# A helical minibinder against a TetR-family regulator

A lone tryptophan stands out among the mostly aliphatic side chains of this helical site on a TetR-family transcriptional regulator from Actinomycetes. The starting design was a three-helix minibinder of 70 residues. All structures and outcomes here came from prediction, and binding was never measured.

Target sequence: MARANLSTEAVVDLAVGLIDAGGPEDLTLAKVAGAAGVSSPSLYKHVANLVELRSLVSARVAGELAEAVRTAAVGRAGEDAIRACMHAWRDYARAHPRRYAALIQRPEPRTGKAAQSLLESVFAVLRGLDLAEDELVHATRCVRAAVHGFAVLESGGGFGLPEDIDESFARMVEMVVAGVRARA

Starting binder: SSEESLEKLQNAFTEIIEKYFDTGDSKGAEKAMRDAIKEFREESGLDEEEIREAVAAILFFAILALMMLN

In silico complex, binder last:
């Protein structure tokens, strides 16, 4: 519990904890203030409103997911890196289903602008290596859609038939990997 | 080793991206990425196609992470 030295990072930490306990839709500034042991006006020093807090939480979750995926892919190349990525992503969503649900899946005006500028630099580097940026964008969209869709269905109890869900995930991973290979 | 060179490149890209979000310097980030790839090419012992494949894989993860913010 934050006491005398509340920071924006500490506010986000508390918000993530509340989301894990009660779900993303139950988050309020009043609950965060209560968890922090401060008055609601004290929170406005750190976040302007609930919309901003939800955006900060989403960025935190995106960062955690990106780190999990990056860590899993370290020292792996090609298809093995994609496999590791998809498994780590599923593992994150299974371990933290409610904070995962807080991840905003549409462009954010503020954070999206900064990310777009870096993406343009990445695309310039790809072009300098005679690599097809559009192929990589399509491949990343396919990987994201496949894992996200599976994770949401899995967390929501969407796989009621008795067949092994882990086997279904592994087969989906291989379908995606084969599709990426075929485009190369 | 080529595995050690690959990990070095992966770590360099992580640092470049982190620095970018601190500074806002996309042109500096672009140059740093090119420099890191040049060093990887020199150290890895890989042929040009192998270099392109390794870099594409690393940039795949960068694109994936940035798309979640965009």
């Amino acid at each position: 519990m934050a006491r005398a030295n509340l920071s924006t990072e500490a506010v986000v930490d508390l918000a993530v904890g509340l989301i894990d306990a009660g779900g993303p839709e139950d988050l309020t500034l009043a609950k965060v203030a209560g968890a922090a042991g401060v008055s609601s006006p004290s929170l406005y020093k750190h976040v302007a409103n609930l919309v901003e807090l939800r955006s900060l939480v989403s960025a935190r979750v995106a960062g955690e997911l990106a780190e999990a995926v990056r860590t899993a892919a370290v020292g792996r190349a090609g298809e093995d890196a994609i496999r590791a990525c998809m498994h780590a992503w599923r593992d994150y969503a299974r371990a933290h289903p409610r904070r995962y649900a807080a991840l905003i899946q549409r462009p954010e005006p503020r954070t999206g602008k900064a990310a777009q500028s870096l993406l343009e630099s990445v695309f310039a580097v790809l072009r300098g290596l005679d690599l097809a940026e559009d192929e990589l964008v399509h491949a990343t969209r396919c990987v994201r859609a496949a894992v996200h869709g599976f994770a949401v269905l899995e967390s929501g109890g969407g796989f009621g038939l008795p067949e092994d869900i882990d086997e279904s995930f592994a087969r989906m991973v291989e379908m995606v990997v084969a599709g990426v290979r075929a485009r190369a | 080793s080529s595995e050690e060179s690959l990990e070095k490149l992966q770590n360099a890209f992580t640092e470049i991206i982190e620095k970018y979000f601190d500074t806002g310097d996309s042109k500096g980030a672009e140059k740093a990425m090119r420099d890191a790839i040049k060093e990887f090419r020199e150290e890895s012992g890989l042929d040009e196609e192998e270099i392109r494949e390794a870099v594409a894989a690393i940039l795949f993860f960068a694109i994936l992470a940035l798309m979640m913010l965009n």

Each round mutated the running best binder, initially the starting design, and was compared with it.

## Round 1: p.Ala12Ser/p.Arg52Lys/p.Leu66Ile

Binder Ala12 had no steady contact, Arg52 hydrogen-bonded to the backbone of target Leu129 and Asp130, and Leu66 lay against target Ala115, Leu118 and Leu119. The modelled interface deteriorated. Ser12 found no partner, Lys52 lost the hydrogen bonds, and Ile66 kept leucine's neighbours. The lost bonds or isoleucine's different shape may have been responsible.

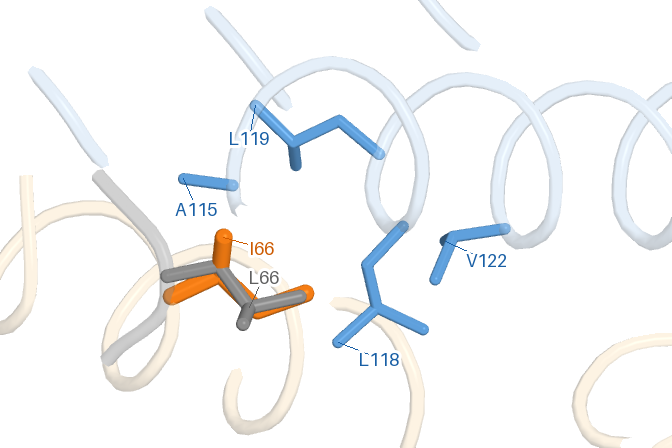
The p.Leu66Ile mutation by target Ala115, Leu118 and Leu119, with the old side chain gray, the new one orange and target residues blue. These views use one predicted model apiece and draw its polar contacts as dashes; the text counts only contacts that most of the models share.

## Round 2: p.Thr14Gly/p.Met33Phe/p.Leu66Ile

In the binder, Thr14 rested on target Arg70, Met33 on target Ser121, Val122 and Val125, and Leu66 on its patch around target Leu118. This variant was expected to be a much weaker binder. Gly14 hardly reached the arginine, Phe33 traded Ser121 for Leu118, and Ile66 kept its partners. Glycine may also have loosened helix 1.

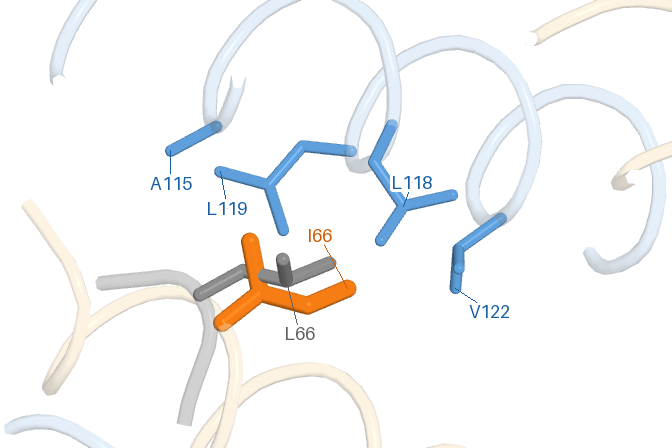
The p.Leu66Ile mutation beside target Ala115, Leu118, Leu119 and Val122.

## Round 3: p.Ile37Val/p.Ala65Ile/p.Leu66Arg

Binder Ile37 grazed target Val125 and Leu129, Ala65 grazed target Ala66, and Leu66 covered target Ala115, Leu118 and Leu119. The modelled interface deteriorated sharply. Val37 and Ile65 settled against target Leu129 and Ala66, respectively. Arg66 hydrogen-bonded to target Gln116 but left Leu118, and its charge probably suited this nonpolar patch poorly.

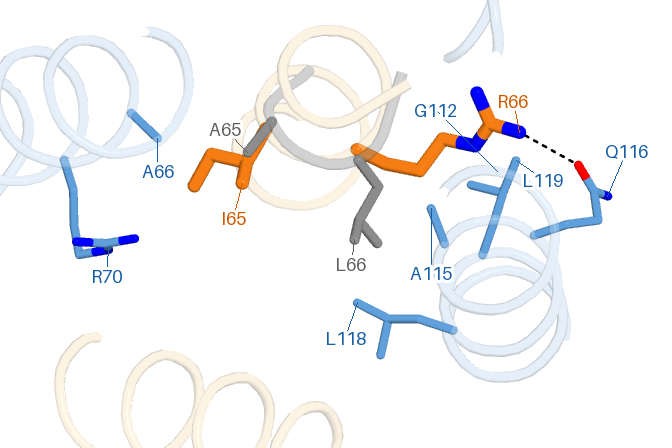
The p.Leu66Arg/p.Ala65Ile mutations with target Ala66, Ala115, Gln116, Leu118 and Leu119.

## Round 4: p.Thr14Asp/p.Ala65Tyr

Binder Thr14 leaned on target Arg70, while Ala65 only brushed target Ala66. The modelled interface improved, and this design became the running best. Asp14 formed a salt bridge with the arginine, and Tyr65 spread over target Ala62, Gly63 and Ala66, small residues that leave room for a ring. Either the charge pairing or the added coverage could have helped.

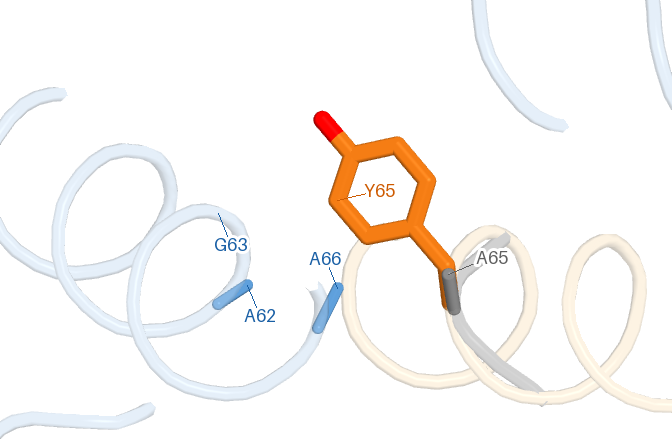
The p.Ala65Tyr mutation against target Ala62, Gly63 and Ala66.

## Round 5: p.Phe60Leu/p.Phe61Asp

Binder Phe60 touched target Ala139, Thr140 and Val143, and Phe61 sat among target Val69, Ala73, Ala81 and Cys85. A much weaker binder was expected. Leu60 touched only target Ile82, and Asp61 scarcely engaged anything. Removing both rings and placing a carboxylate in hydrophobic surroundings was probably costly.

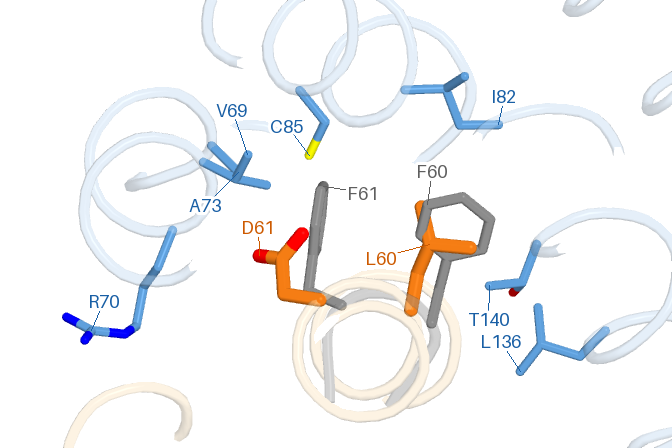
The p.Phe61Asp/p.Phe60Leu mutations among target Val69, Ala73, Ile82, Cys85 and Thr140.

## Round 6: p.Asp14Tyr/p.Tyr65Asn/p.Leu66Phe

Binder Asp14 paired with target Arg70, Tyr65 covered target Ala62, Gly63 and Ala66, and Leu66 held its usual patch. The modelled interface deteriorated badly. Tyr14 could not keep the salt bridge, Asn65 retained only target Ala66, and Phe66 only target Leu119. With all three positions giving something up, no single cause stood out.

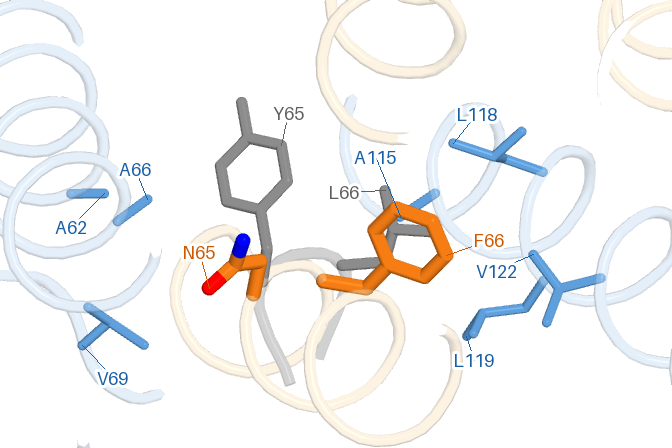
The p.Leu66Phe/p.Tyr65Asn mutations near target Ala62, Ala66, Ala115, Leu118 and Leu119.

## Round 7: p.Phe21Trp/p.Glu30Asp

Binder Phe21 contacted target Ala114, and Glu30 contacted target Ser121. The resulting design was expected to bind far more weakly. Asp30 kept its partner, and Trp21 added target Thr111, Ala115 and Leu118. However, binder Tyr20 lost its packing and its hydrogen bond to the backbone of target Ala114, so the larger ring may have displaced a useful neighbour.

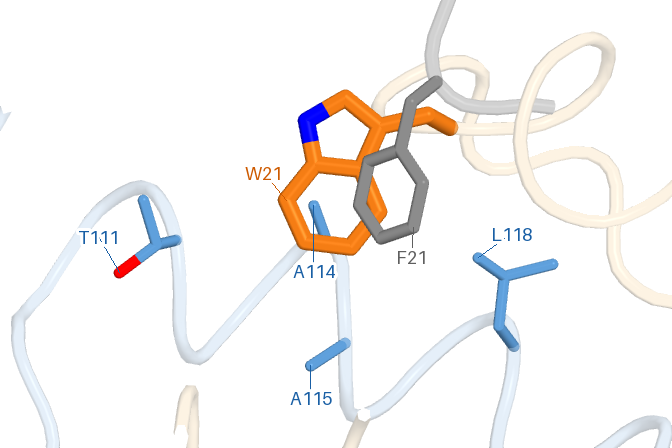
The p.Phe21Trp mutation beside target Thr111, Ala114, Ala115 and Leu118.

## Round 8: p.Phe60Val/p.Met68Phe

Binder Phe60 lay on target Ala139, Thr140 and Val143, and Met68 on target Leu65 and Trp89. The modelled interface suffered a large deterioration. Val60 reached only target Leu136, while Phe68 added target Leu103. Binder Tyr20 again lost its contacts. As in round 5, a smaller residue 60 probably underfilled its space, though neither round isolated that change.

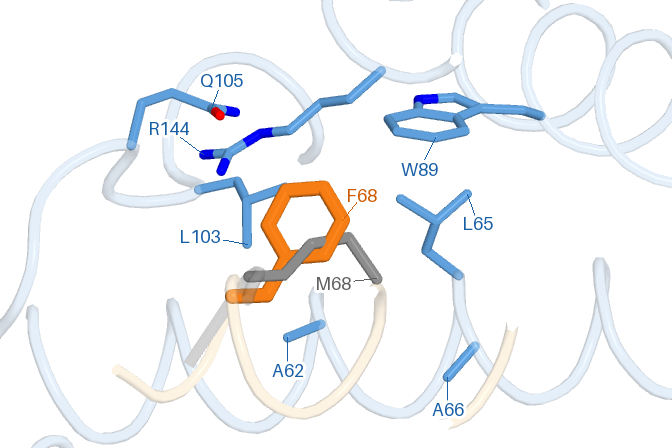
The p.Met68Phe mutation with target Leu65, Trp89 and Leu103.

## Round 9: p.Arg52Lys/p.Leu66Ile

Binder Arg52 now rested on target Leu129 and Leu131, and Leu66 on target Ala115, Leu118 and Leu119. This pair was expected to give a far weaker binder. Lys52 hydrogen-bonded to the backbone of target Leu129, and Ile66 kept the same partners, but binder Ile63 lost target Phe123. Isoleucine's branch near the backbone may have shifted helix 3, although the contacts hardly explained so large a drop.

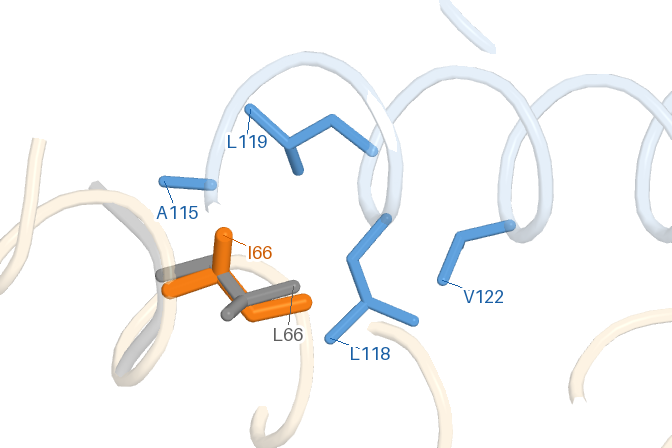
The p.Leu66Ile mutation facing target Ala115, Leu118, Leu119 and Val122.

## Round 10: p.Asp14Thr/p.Met68Leu/p.Asn70Tyr

Binder Asp14 bridged to target Arg70, Met68 touched target Leu65 and Trp89, and Asn70 hydrogen-bonded to target Gln116 and the Glu108 backbone. The modelled interface deteriorated. Thr14 gave up the salt bridge, Leu68 added target Arg144, and Tyr70 swapped the Gln116 bond for packing. The new packing apparently did not repay the lost polar interactions.

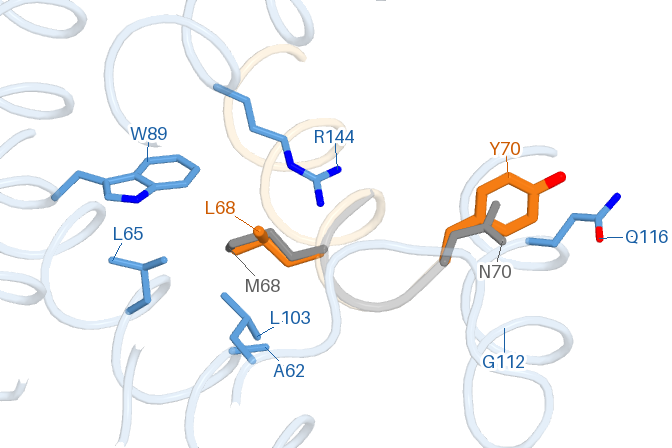
The p.Asn70Tyr/p.Met68Leu mutations with target Leu65, Trp89, Gly112, Gln116 and Arg144.

## Round 11: p.Tyr20Leu/p.Ile63Pro

Binder Tyr20 packed against target Ala114 and Leu118 and hydrogen-bonded to the former's backbone. Binder Ile63 nestled among target Leu119, Val122, Phe123, Leu136 and Thr140. The expectation was a much weaker binder. Leu20 touched target Ser117 and Leu118 without a hydrogen bond, and Pro63 merely skimmed Thr140. Proline probably both vacated the pocket and distorted helix 3.

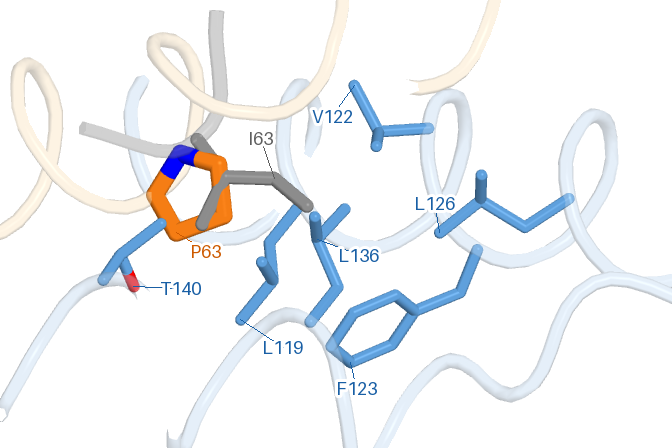
The p.Ile63Pro mutation among target Leu119, Val122, Phe123, Leu136 and Thr140.

## Round 12: p.Glu18Asp/p.Ser26Ala/p.Met68Ile

Binder Glu18 had no steady partner, Ser26 touched target Ser117 and bonded through its backbone to target Ser121, and Met68 met target Leu65 and Trp89. Expected to be a stronger binder, this variant became the running best. Asp18 formed a salt bridge with target Arg70, Ala26 kept the backbone bond, and Ile68 added target Ala62, Ala66 and Val69. The new ion pair and the fuller packing were both plausible contributors.

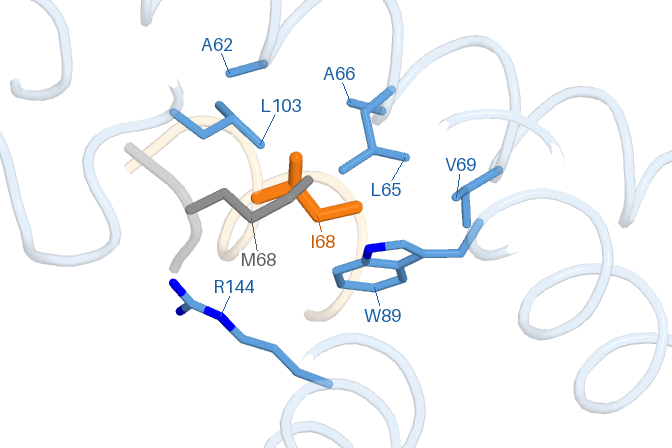
The p.Met68Ile mutation among target Ala62, Leu65, Ala66, Val69 and Trp89.

## Round 13: p.Ala56Phe/p.Ile63Gln

Binder Ala56 touched target Leu131, and Ile63 filled the pocket by target Val122 and Phe123. The modelled interface deteriorated greatly. Phe56 moved onto target Glu135 and Leu136. Gln63 hydrogen-bonded to target Thr140 but lost Val122 and Phe123, suggesting that a polar bond was a poor substitute for hydrophobic fit. The bulk of Phe56 may also have mattered.

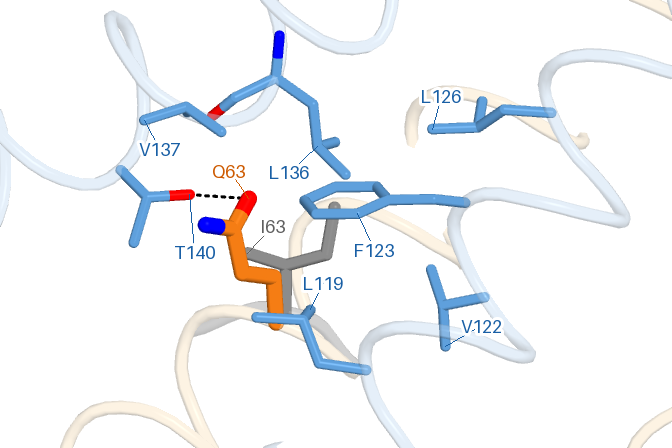
The p.Ile63Gln mutation with target Leu119, Val122, Phe123, Leu136 and Thr140.

## Round 14: p.Ile68Gly/p.Asn70Asp

Binder Ile68 occupied the hollow beside target Trp89, and Asn70 bonded to target Glu108 and Gln116. A far weaker binder was expected from these mutations. Both replacements made only glancing contacts, and binder Asp18 lost its salt bridge. Emptying the hollow and losing the terminal hydrogen bonds probably unmoored the end of helix 3.

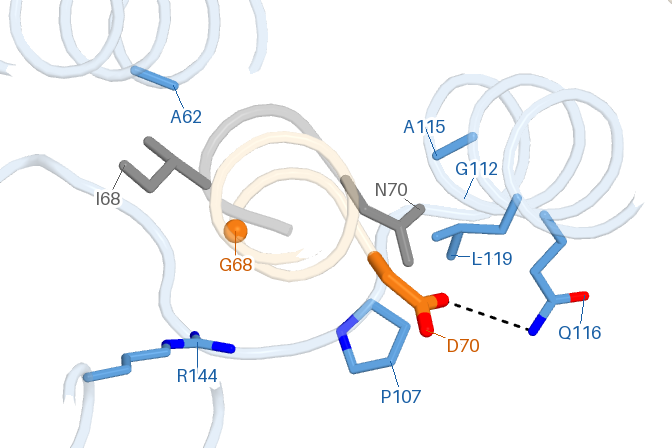
The p.Asn70Asp/p.Ile68Gly mutations near target Ala62, Pro107, Gly112, Gln116 and Arg144.

## Round 15: p.Asp14Ala/p.Phe21Leu/p.Ile63Ala

Binder Asp14 paired with target Arg70, Phe21 touched target Ala114 and Ala115, and Ile63 sat in its pocket. The modelled interface deteriorated steeply. Leu21 kept its partners, but Ala63 retained only target Leu136, and both salt bridges to the arginine disappeared. An underfilled pocket and lost charge pairing were the likely causes.

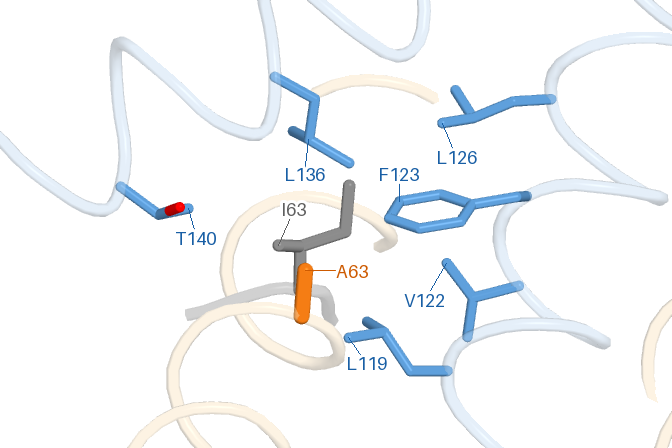
The p.Ile63Ala mutation among target Leu119, Val122, Phe123, Leu136 and Thr140.

## Round 16: p.Ile17Val/p.Arg52Lys

Binder Ile17 touched target Leu118, and Arg52 bonded to the backbone of target Leu129 and Asp130. The modelled interface was essentially unchanged, and the running best stayed. Val17 kept its contact, Lys52 kept the Leu129 bond, and binder Asp14 lost its salt bridge. Lysine's apparent tolerance here pointed to p.Leu66Ile as the likelier liability in rounds 1 and 9, albeit on different backgrounds.

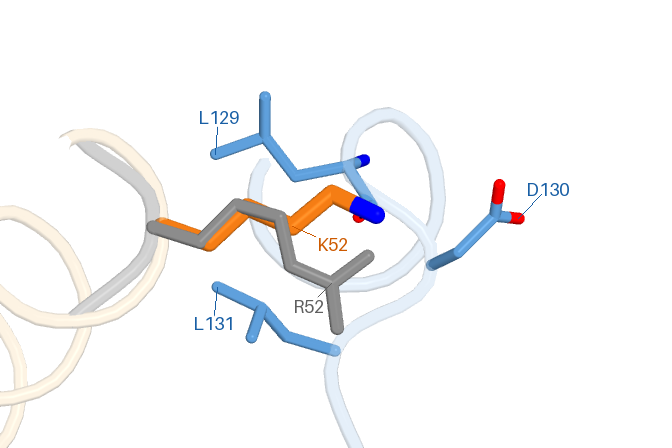
The p.Arg52Lys mutation beside target Leu129, Asp130 and Leu131.

## Round 17: p.Glu30Gln/p.Leu66Ser/p.Ile68Thr

Binder Glu30 touched target Ser121, Leu66 covered target Ala115, Leu118 and Leu119, and Ile68 lay beside target Trp89. This design was expected to be a much weaker binder. Gln30 shifted to target Ala124, Ser66 kept only Leu119, and Thr68 hardly touched its surroundings. Small polar side chains probably left both hydrophobic patches poorly covered.

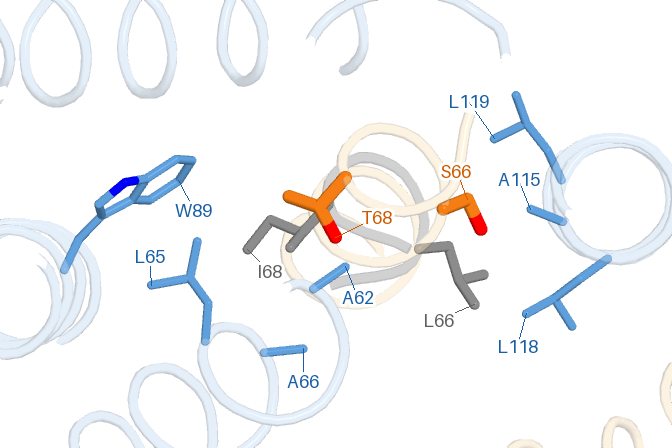
The p.Ile68Thr/p.Leu66Ser mutations with target Leu65, Trp89, Ala115, Leu118 and Leu119.

## The best design and what the predictions favored

The best design came from round 12 and carried p.Thr14Asp/p.Glu18Asp/p.Ser26Ala/p.Ala65Tyr/p.Met68Ile. It was expected to be a much stronger binder than the start, and its interface was predicted with confidence.

Final binder: SSEESLEKLQNAFDEIIDKYFDTGDAKGAEKAMRDAIKEFREESGLDEEEIREAVAAILFFAILYLMILN

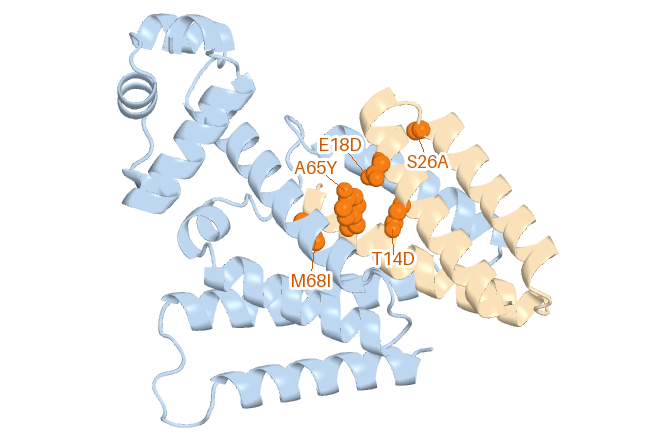
The final complex, with the target pale blue, the binder pale orange and side chains that differ from the start as orange spheres.

The predictions favored a hydrophobic face on binder helix 3, though mutations always came in groups and single-position preferences remained inferences. That face used phenylalanines at 60 and 61, isoleucine at 63 by target Phe123, tyrosine at 65 over target Ala66, leucine at 66 by target Leu118, and isoleucine at 68 by target Trp89.

Around it, they favored binder aspartates at 14 and 18 facing target Arg70, and hydrogen bonds from binder Tyr20 and Asn70. Binder position 17 appeared to tolerate valine, and position 52 lysine, at least in the final background. The changes to avoid were shrinking the hydrophobic anchors, giving them charged or polar side chains, putting proline in helix 3, crowding Tyr20, and replacing Leu66, even with isoleucine.